The target was the methyltransferase tdiE from Hypocreomycetidae, possibly a single domain of it: MAGSFEDYDAFISKAYKALEPEGWFEMQDIVLPYKSDDGTLHADLELAKLGHYFCEASKILGRSVEAPRHYKSMMQKAGFINIVERHFKWPLNEWAKDPYYKEIGAWSFANLDGGLEGLTLALFTRGMKWTKEETMTFCAEVRKHLRDPRIHAYLPVIEFTT

The starting design was a 73-residue minibinder: SRERREKILRKIQKAQEELAEKVGPENLDDFFLNLALGNIIRMRRPGKPVSLYRLVFIDGKTYELHVDLDDDN

Co-folded model of the target and the binder:
Amino acid sequence: MAGSFEDYDAFISKAYKALEPEGWFEMQDIVLPYKSDDGTLHADLELAKLGHYFCEASKILGRSVEAPRHYKSMMQKAGFINIVERHFKWPLNEWAKDPYYKEIGAWSFANLDGGLEGLTLALFTRGMKWTKEETMTFCAEVRKHLRDPRIHAYLPVIEFTT
Amino acid sequence: SRERREKILRKIQKAQEELAEKVGPENLDDFFLNLALGNIIRMRRPGKPVSLYRLVFIDGKTYELHVDLDDDN
């Protein structure tokens, strides 16, 4: 992974110096691929495949899949203490009954559905040599899955907070 | 509330558009892919709004998205 850790260190150090004792600092990152706890996100579904493709895209972009492994140590190096590590499951749509997770699902849906073509066109035509037609057909299936509340898919998220 | 959520979304979208202009058209695909797959950094100093940051790395250069969220917590 090239080049970005020094910029993280500089940013976190600056944030530490700017914070006061009653302030807080938090780093959140996604942990691909998408998952379900009850098997409803079947591996053959295009939504499941998309999650794996995004995981590979993260590696290709030089964005470190290892970056979350380093967030805690970077925060400790800057002087932060009492760092709490939390794990969340962010639903991809409003399938959850709990109002809190249902709201998160609404945000997740808007982000992924709204940006799907742009993300997949950038990823698939550059790295996988898909045609535009193949990509749009794939997106149509993903959108069908995103609208199906019987598919209990979520994005795993890790968070470090002081 | 719905109104607060929509206000926050517009503020974030505006910041993304402004940063996208600085990144340039040749890097836009990478920019939006990084935003979709990247981290979210939040910070709050006492008496200040919550600050949201995203660090975007393209071709060895770092771009910083910054939005102050005008919320009560």

The site included a strand running from target Trp24 to Ile30, a neighbouring helix bearing Asp7, Tyr8 and Phe11, and an acidic loop containing Glu20 and Glu22. The binder's first strand paired with the target strand, while its helices reached target Trp107 and Arg126. All structures and binding effects were computed with a model, and none was measured.

## Ile41Thr

According to the model, Ile41Thr likely diminished binding severely. In the binder's first strand, Ile41 had packed against target Phe11, Phe25 and Met27, whereas the mutant could not be placed reliably on the target. A smaller side chain carrying a hydroxyl presumably suited this nonpolar patch poorly.

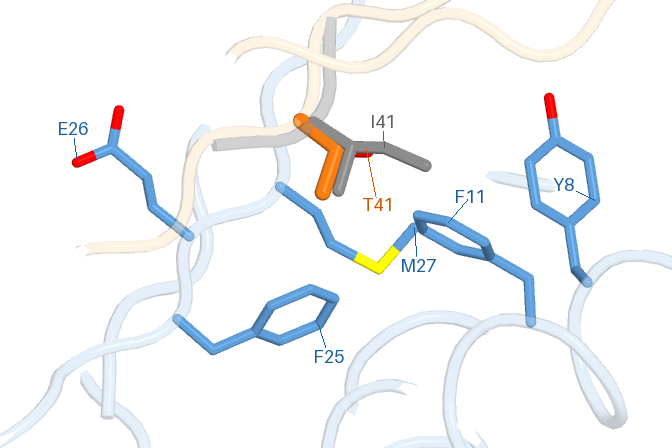
Ile41Thr near target Phe11, Phe25 and Met27, with the old side chain in gray, the new in orange and target residues in blue. Each close-up shows one of several predicted models, with close polar atoms joined by dashes; the description keeps to bonds found in a majority of the models.

## Met43Phe/Thr62Ile

Met43Phe/Thr62Ile amounted to a downgrade in predicted binding. Phe43 touched target Leu19 and Phe25, as methionine had, while Ile62 in the third strand could not reproduce threonine's hydrogen bond to target Asp7. Either the lost bond or the rigid ring may have been responsible.

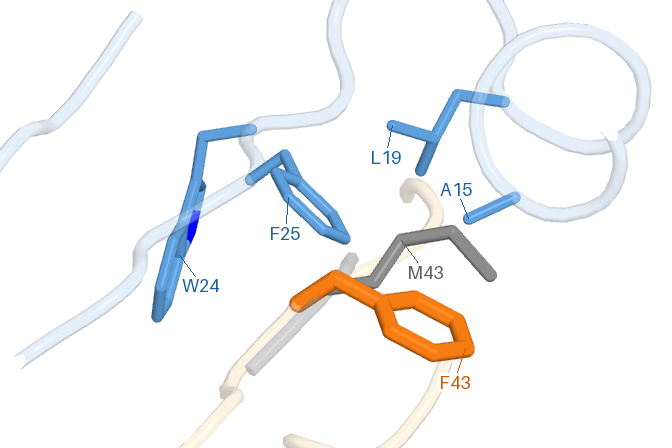
Met43Phe beside target Leu19 and Phe25.

## Asn39Pro

The Asn39Pro mutant appeared, in the model, to bind more strongly than the starting design, and became the parent sequence. In the loop before the first strand, proline gave up asparagine's hydrogen bonds to target Tyr8 and Tyr71, but kept the packing there and added target Met27. Its ring may have fitted these nonpolar surfaces while steadying the loop.

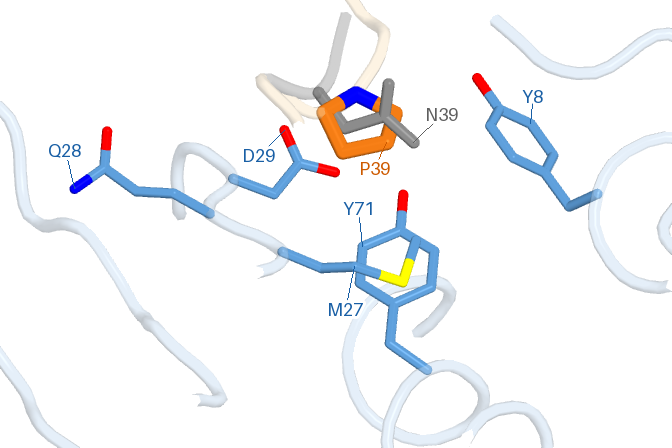
Asn39Pro among target Tyr8, Met27, Asp29 and Tyr71.

## Phe32Ile/Pro39Ser/Glu64Lys

For Phe32Ile/Pro39Ser/Glu64Lys, the prediction was no appreciable difference, and the parent sequence was retained. Ser39 traded much of proline's packing for hydrogen bonds to target Tyr8 and Asp29. Ile32, in the second helix, met target Gly118 and Ala122, where phenylalanine had only grazed Leu119, and position 64 stayed against target Phe11. Gains and losses may have cancelled.

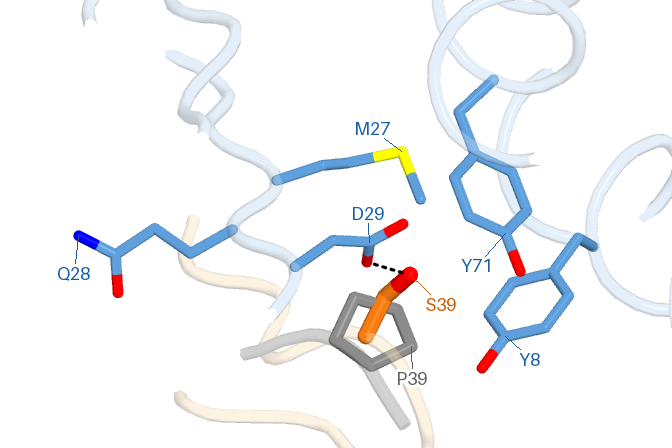
Pro39Ser near target Tyr8 and Asp29.

## Arg5Trp/Arg42Thr/Leu55Ile

The calculations suggested that Arg5Trp/Arg42Thr/Leu55Ile weakened binding. Two salt bridges disappeared, from Arg5 in the first helix to target Glu103 and from Arg42 in the first strand to target Glu26. Thr42 still hydrogen-bonded to Glu26, and Ile55 preserved leucine's contacts, so the lost charge pairs were a plausible cause.

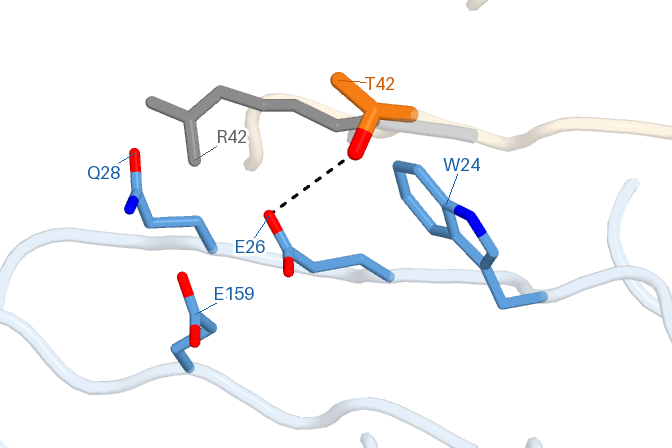
Arg42Thr beside target Trp24, Glu26 and Gln28.

## Leu37Val

Leu37Val could be regarded as neutral for predicted binding and was not adopted. At the end of the second helix, valine maintained the contact with target Arg63 and added Phe54. The position seemed to accept either aliphatic side chain.

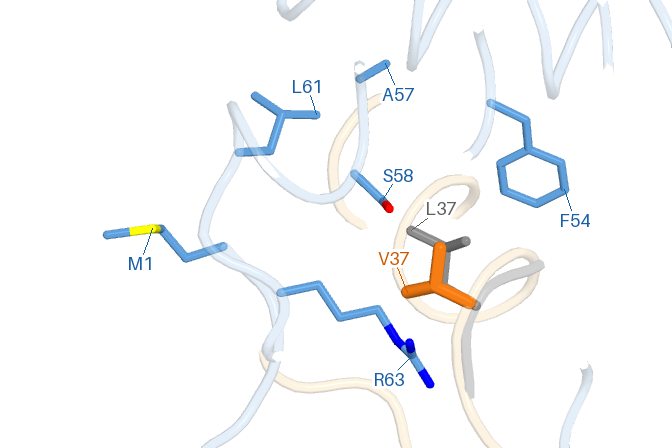
Leu37Val near target Phe54 and Arg63.

## Ile41Leu

The Ile41Leu mutant was predicted to bind about as strongly as the parent sequence, which was kept. Leucine met the same target residues, Tyr8, Phe11, Phe25 and Met27, although some packing by other binder residues lapsed. Compared with the threonine result, this suggested that nonpolar bulk mattered more than branching.

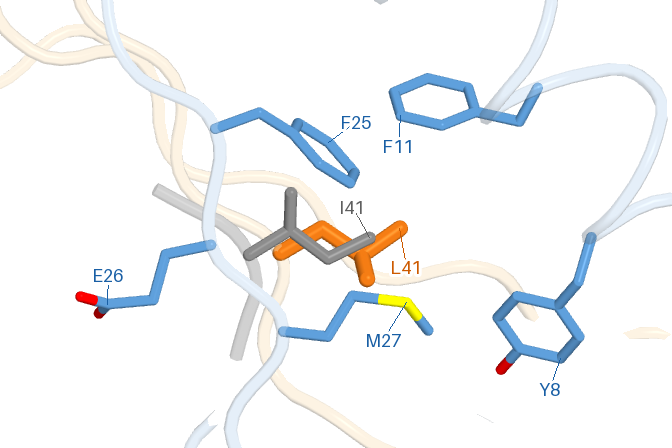
Ile41Leu among target Tyr8, Phe11, Phe25 and Met27.

## Arg42His/Met43Phe/Pro46Asp

For Arg42His/Met43Phe/Pro46Asp, the computed verdict was much worse. His42 lacked arginine's salt bridge to target Glu26 and its packing on Trp24. Asp46 lost nearly all of proline's contact with the target's Glu20–Gly23 loop, perhaps through charge repulsion. New contacts from Phe43 to target Phe11, and from Arg44 to target Glu26, evidently did not compensate.

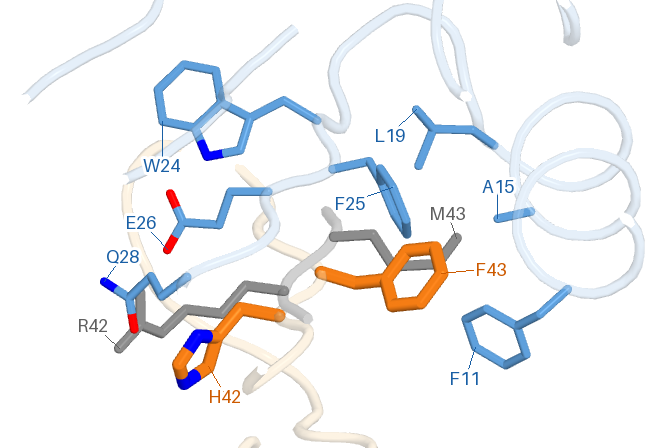
Met43Phe and Arg42His near target Phe11, Trp24, Phe25 and Glu26.

## Phe32Asn/Pro39Asn/Asn73Gln

By the model's account, Phe32Asn/Pro39Asn/Asn73Gln probably reduced binding. Restoring Asn39 recovered the hydrogen bonds to target Tyr8 and Tyr71 but surrendered the contact with Met27. Positions 32 and 73 had little or no target contact before or after, so the reversion was the likeliest cause, consistent with the earlier single replacement.

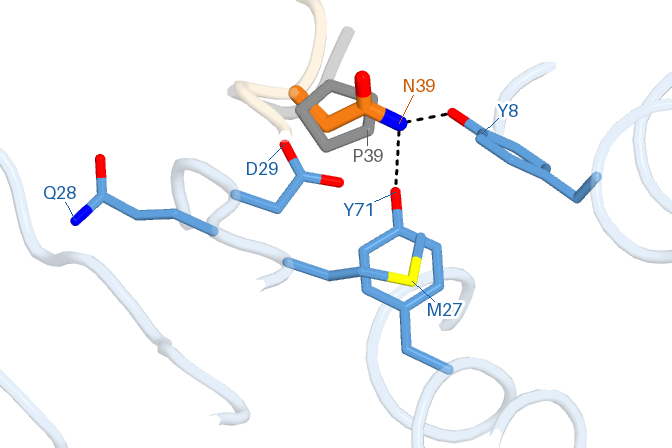
Pro39Asn beside target Tyr8, Met27 and Tyr71.

## Arg5Met/Arg42Glu/Phe57Tyr

Arg5Met/Arg42Glu/Phe57Tyr represented a step down in modelled binding. Both arginine salt bridges were again removed, and Glu42 placed a negative charge near target Glu26, which was probably unfavourable. In the second strand, Tyr57 also shifted from target Asp7 and Tyr8 to Gly3 and Ser4, so the cost could not be assigned to one replacement.

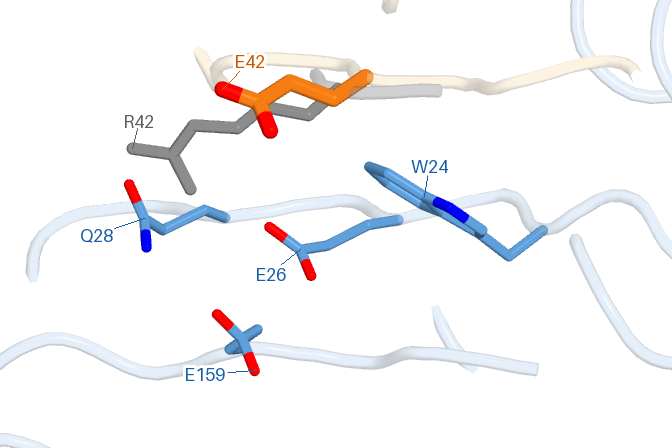
Arg42Glu next to target Trp24 and Glu26.

## Gly38Asn/Arg44Lys

The Gly38Asn/Arg44Lys mutant was expected to bind more tightly than the parent sequence, and succeeded it. Lys44 retained arginine's backbone hydrogen bond and packing with target Trp24, while Asn38 in the loop, like glycine, only brushed the target. Binder Thr62 regained its packing against target Asp7, but the contacts offered little explanation for the gain.

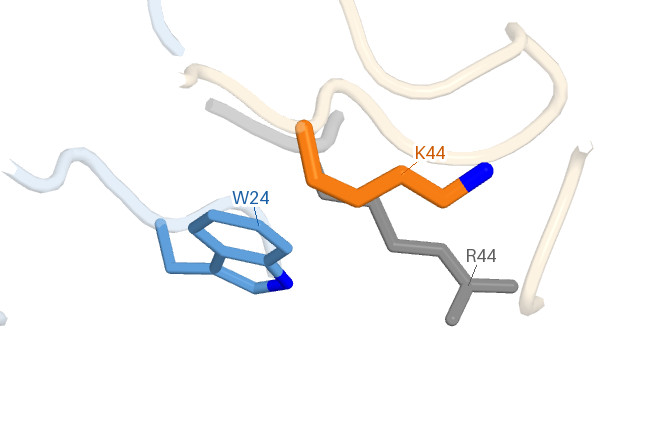
Arg44Lys against target Trp24.

## Leu9His/Pro46Lys/Arg54Gln

For Leu9His/Pro46Lys/Arg54Gln, the prediction was better binding, and all three replacements were carried forward. Where proline had simply rested on the acidic loop, Lys46 formed a salt bridge with target Glu22 and a backbone hydrogen bond to Glu20. His9 stayed on target Trp107, and position 54 still made no steady contact. Charge complementarity at position 46 was the most plausible explanation, although it was not tested alone.

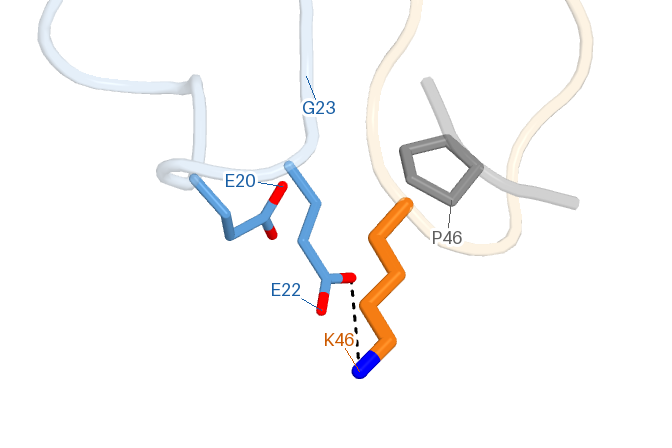
Pro46Lys beside target Glu20, Glu22 and Gly23.

## Asp29Glu/Glu64Gln

The model indicated that Asp29Glu/Glu64Gln likely had no real effect on binding, and the parent sequence stood. The longer Glu29, in the binder's second helix, added a salt bridge to target Arg126, while position 64 remained marginal to the interface. Binder Asp30 already paired with that arginine, so a second acid may have added little.

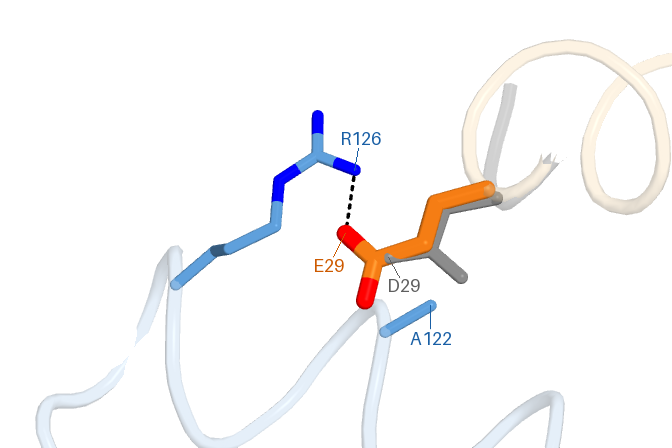
Asp29Glu near target Ala122 and Arg126.

## Ile40Leu/Ile41Pro

Ile40Leu/Ile41Pro was a major downgrade in predicted binding, with no dependable binding arrangement found. In the parent sequence, the Ile40 backbone bonded to target Gln28 and Ile41 occupied the nonpolar patch. Proline lacks an amide hydrogen and fits strands poorly, so it may have disrupted both pairing and packing.

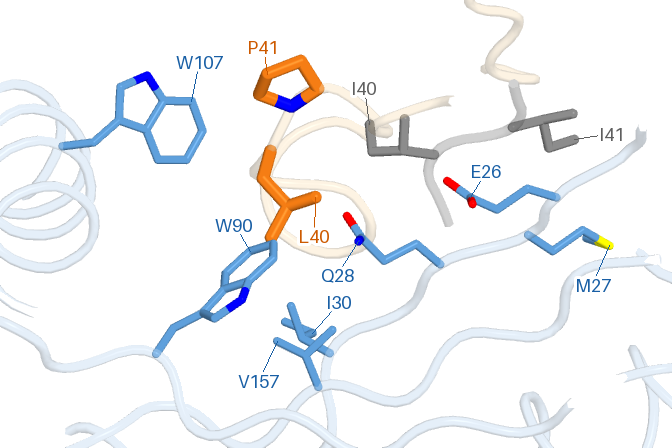
Ile41Pro and Ile40Leu overlaid on the parent sequence's pose, near target Glu26, Met27 and Gln28.

## Lys46Gln/Tyr53Phe/Leu55Ala

The Lys46Gln/Tyr53Phe/Leu55Ala mutant seemed, by calculation, to bind far less strongly than the parent sequence. Gln46 offered target Glu22 only a hydrogen bond in place of a salt bridge. In the second strand, Phe53 stayed on target Phe11, but the small Ala55 lost leucine's packing on target Asp7 and Phe11. Binder Thr62 also released Asp7, so two parts of the interface probably suffered together.

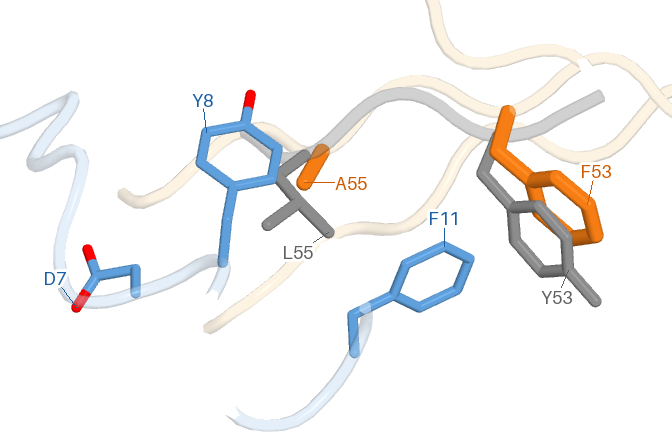
Leu55Ala and Tyr53Phe near target Asp7, Tyr8 and Phe11.

## Arg5Lys/Lys44Ser/Tyr53Gln

For Arg5Lys/Lys44Ser/Tyr53Gln, the modelled outcome was markedly worse. Despite its charge, Lys5 did not sustain the salt bridge to target Glu103. Ser44 added hydrogen bonds to target Trp24, but binder Val50 lost its contact with that ring, and Gln53 met target Phe11 without an aromatic surface. Any of these could have contributed.

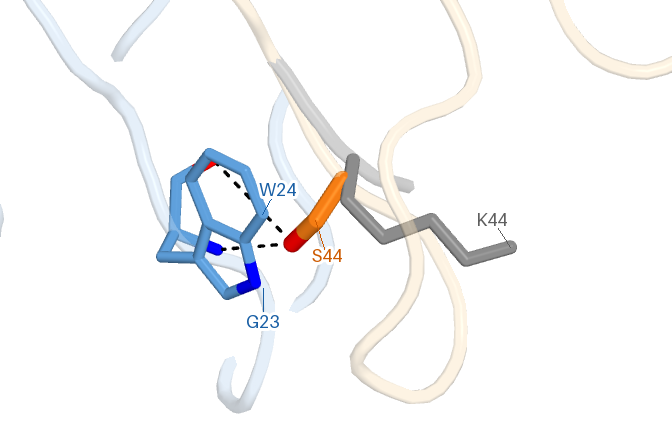
Lys44Ser beside target Gly23 and Trp24.

## Ile40Leu/Lys44Trp

The model implied that Ile40Leu/Lys44Trp diminished binding. Leu40 preserved the backbone bond to target Gln28. Trp44 gained contacts with target Glu26, and binder Arg45 formed a salt bridge with target Glu20, but binder Arg42 and Val50 both left target Trp24. The bulky indole may have crowded out these neighbours.

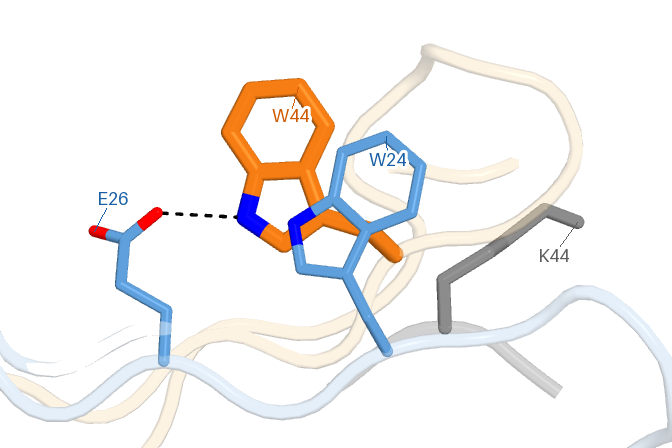
Lys44Trp near target Trp24 and Glu26.

## Lys44Val/Val50Trp

Lys44Val/Val50Trp counted as a setback for predicted binding. Val44 kept lysine's backbone bond and packing with target Trp24, whereas Trp50, in the loop, made no lasting contact where valine had touched that ring. Reduced coverage of Trp24 was a possible cause, as was the lost charge at position 44.

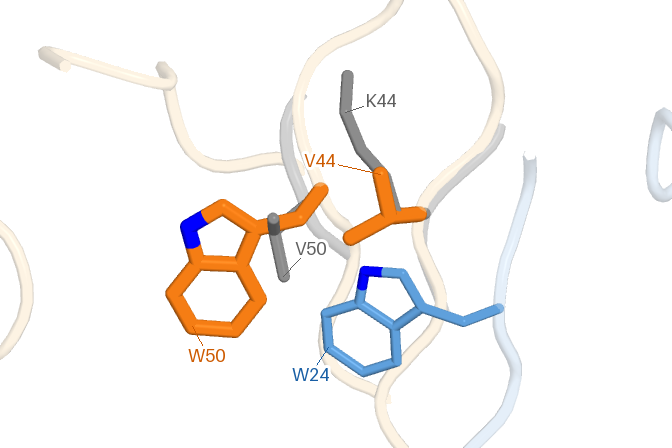
Lys44Val and Val50Trp around target Trp24.

## The resulting design and the target's preferences

The best design carried Leu9His/Gly38Asn/Asn39Pro/Arg44Lys/Pro46Lys/Arg54Gln. It had a confidently modelled interface and was predicted to bind far better than the starting design: SRERREKIHRKIQKAQEELAEKVGPENLDDFFLNLALNPIIRMKRKGKPVSLYQLVFIDGKTYELHVDLDDDN

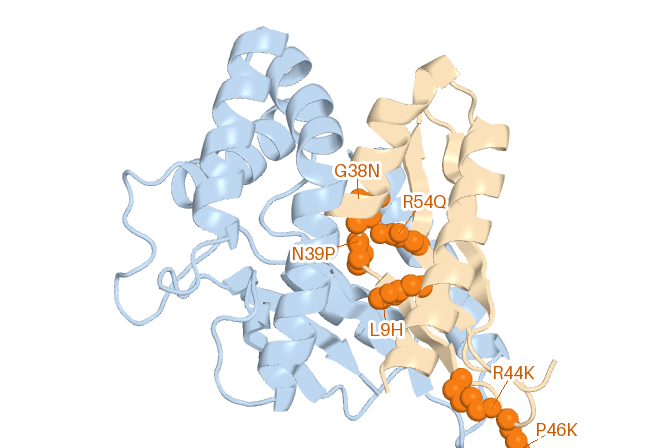
The final complex, with the target in pale blue, the binder in pale orange and side chains differing from the start as orange spheres.

The predictions favoured a binder strand paired through positions 40, 42 and 44 with target Gln28, Glu26 and Trp24. Position 41 needed a substantial aliphatic side chain, isoleucine or leucine, against target Phe11, Phe25 and Met27. Proline was preferred to asparagine at position 39, although serine was tolerated alongside other replacements.

Further preferences were less certain because they came from combined replacements. They pointed to basic binder residues opposite the target's glutamates: Arg5 at Glu103, Arg42 at Glu26 and Lys46 at Glu22. They also favoured keeping binder Lys44 and Val50 on target Trp24, the nonpolar surfaces of Met43, Tyr53 and Leu55, and the hydrogen bond from Thr62 to target Asp7.

The models argued against threonine or proline at binder position 41 and, more tentatively, against acids at 42 or 46, phenylalanine at 43, tryptophan at 44 or 50, and alanine at 55. Extra hydrogen bonds or salt bridges did not by themselves ensure better predicted binding.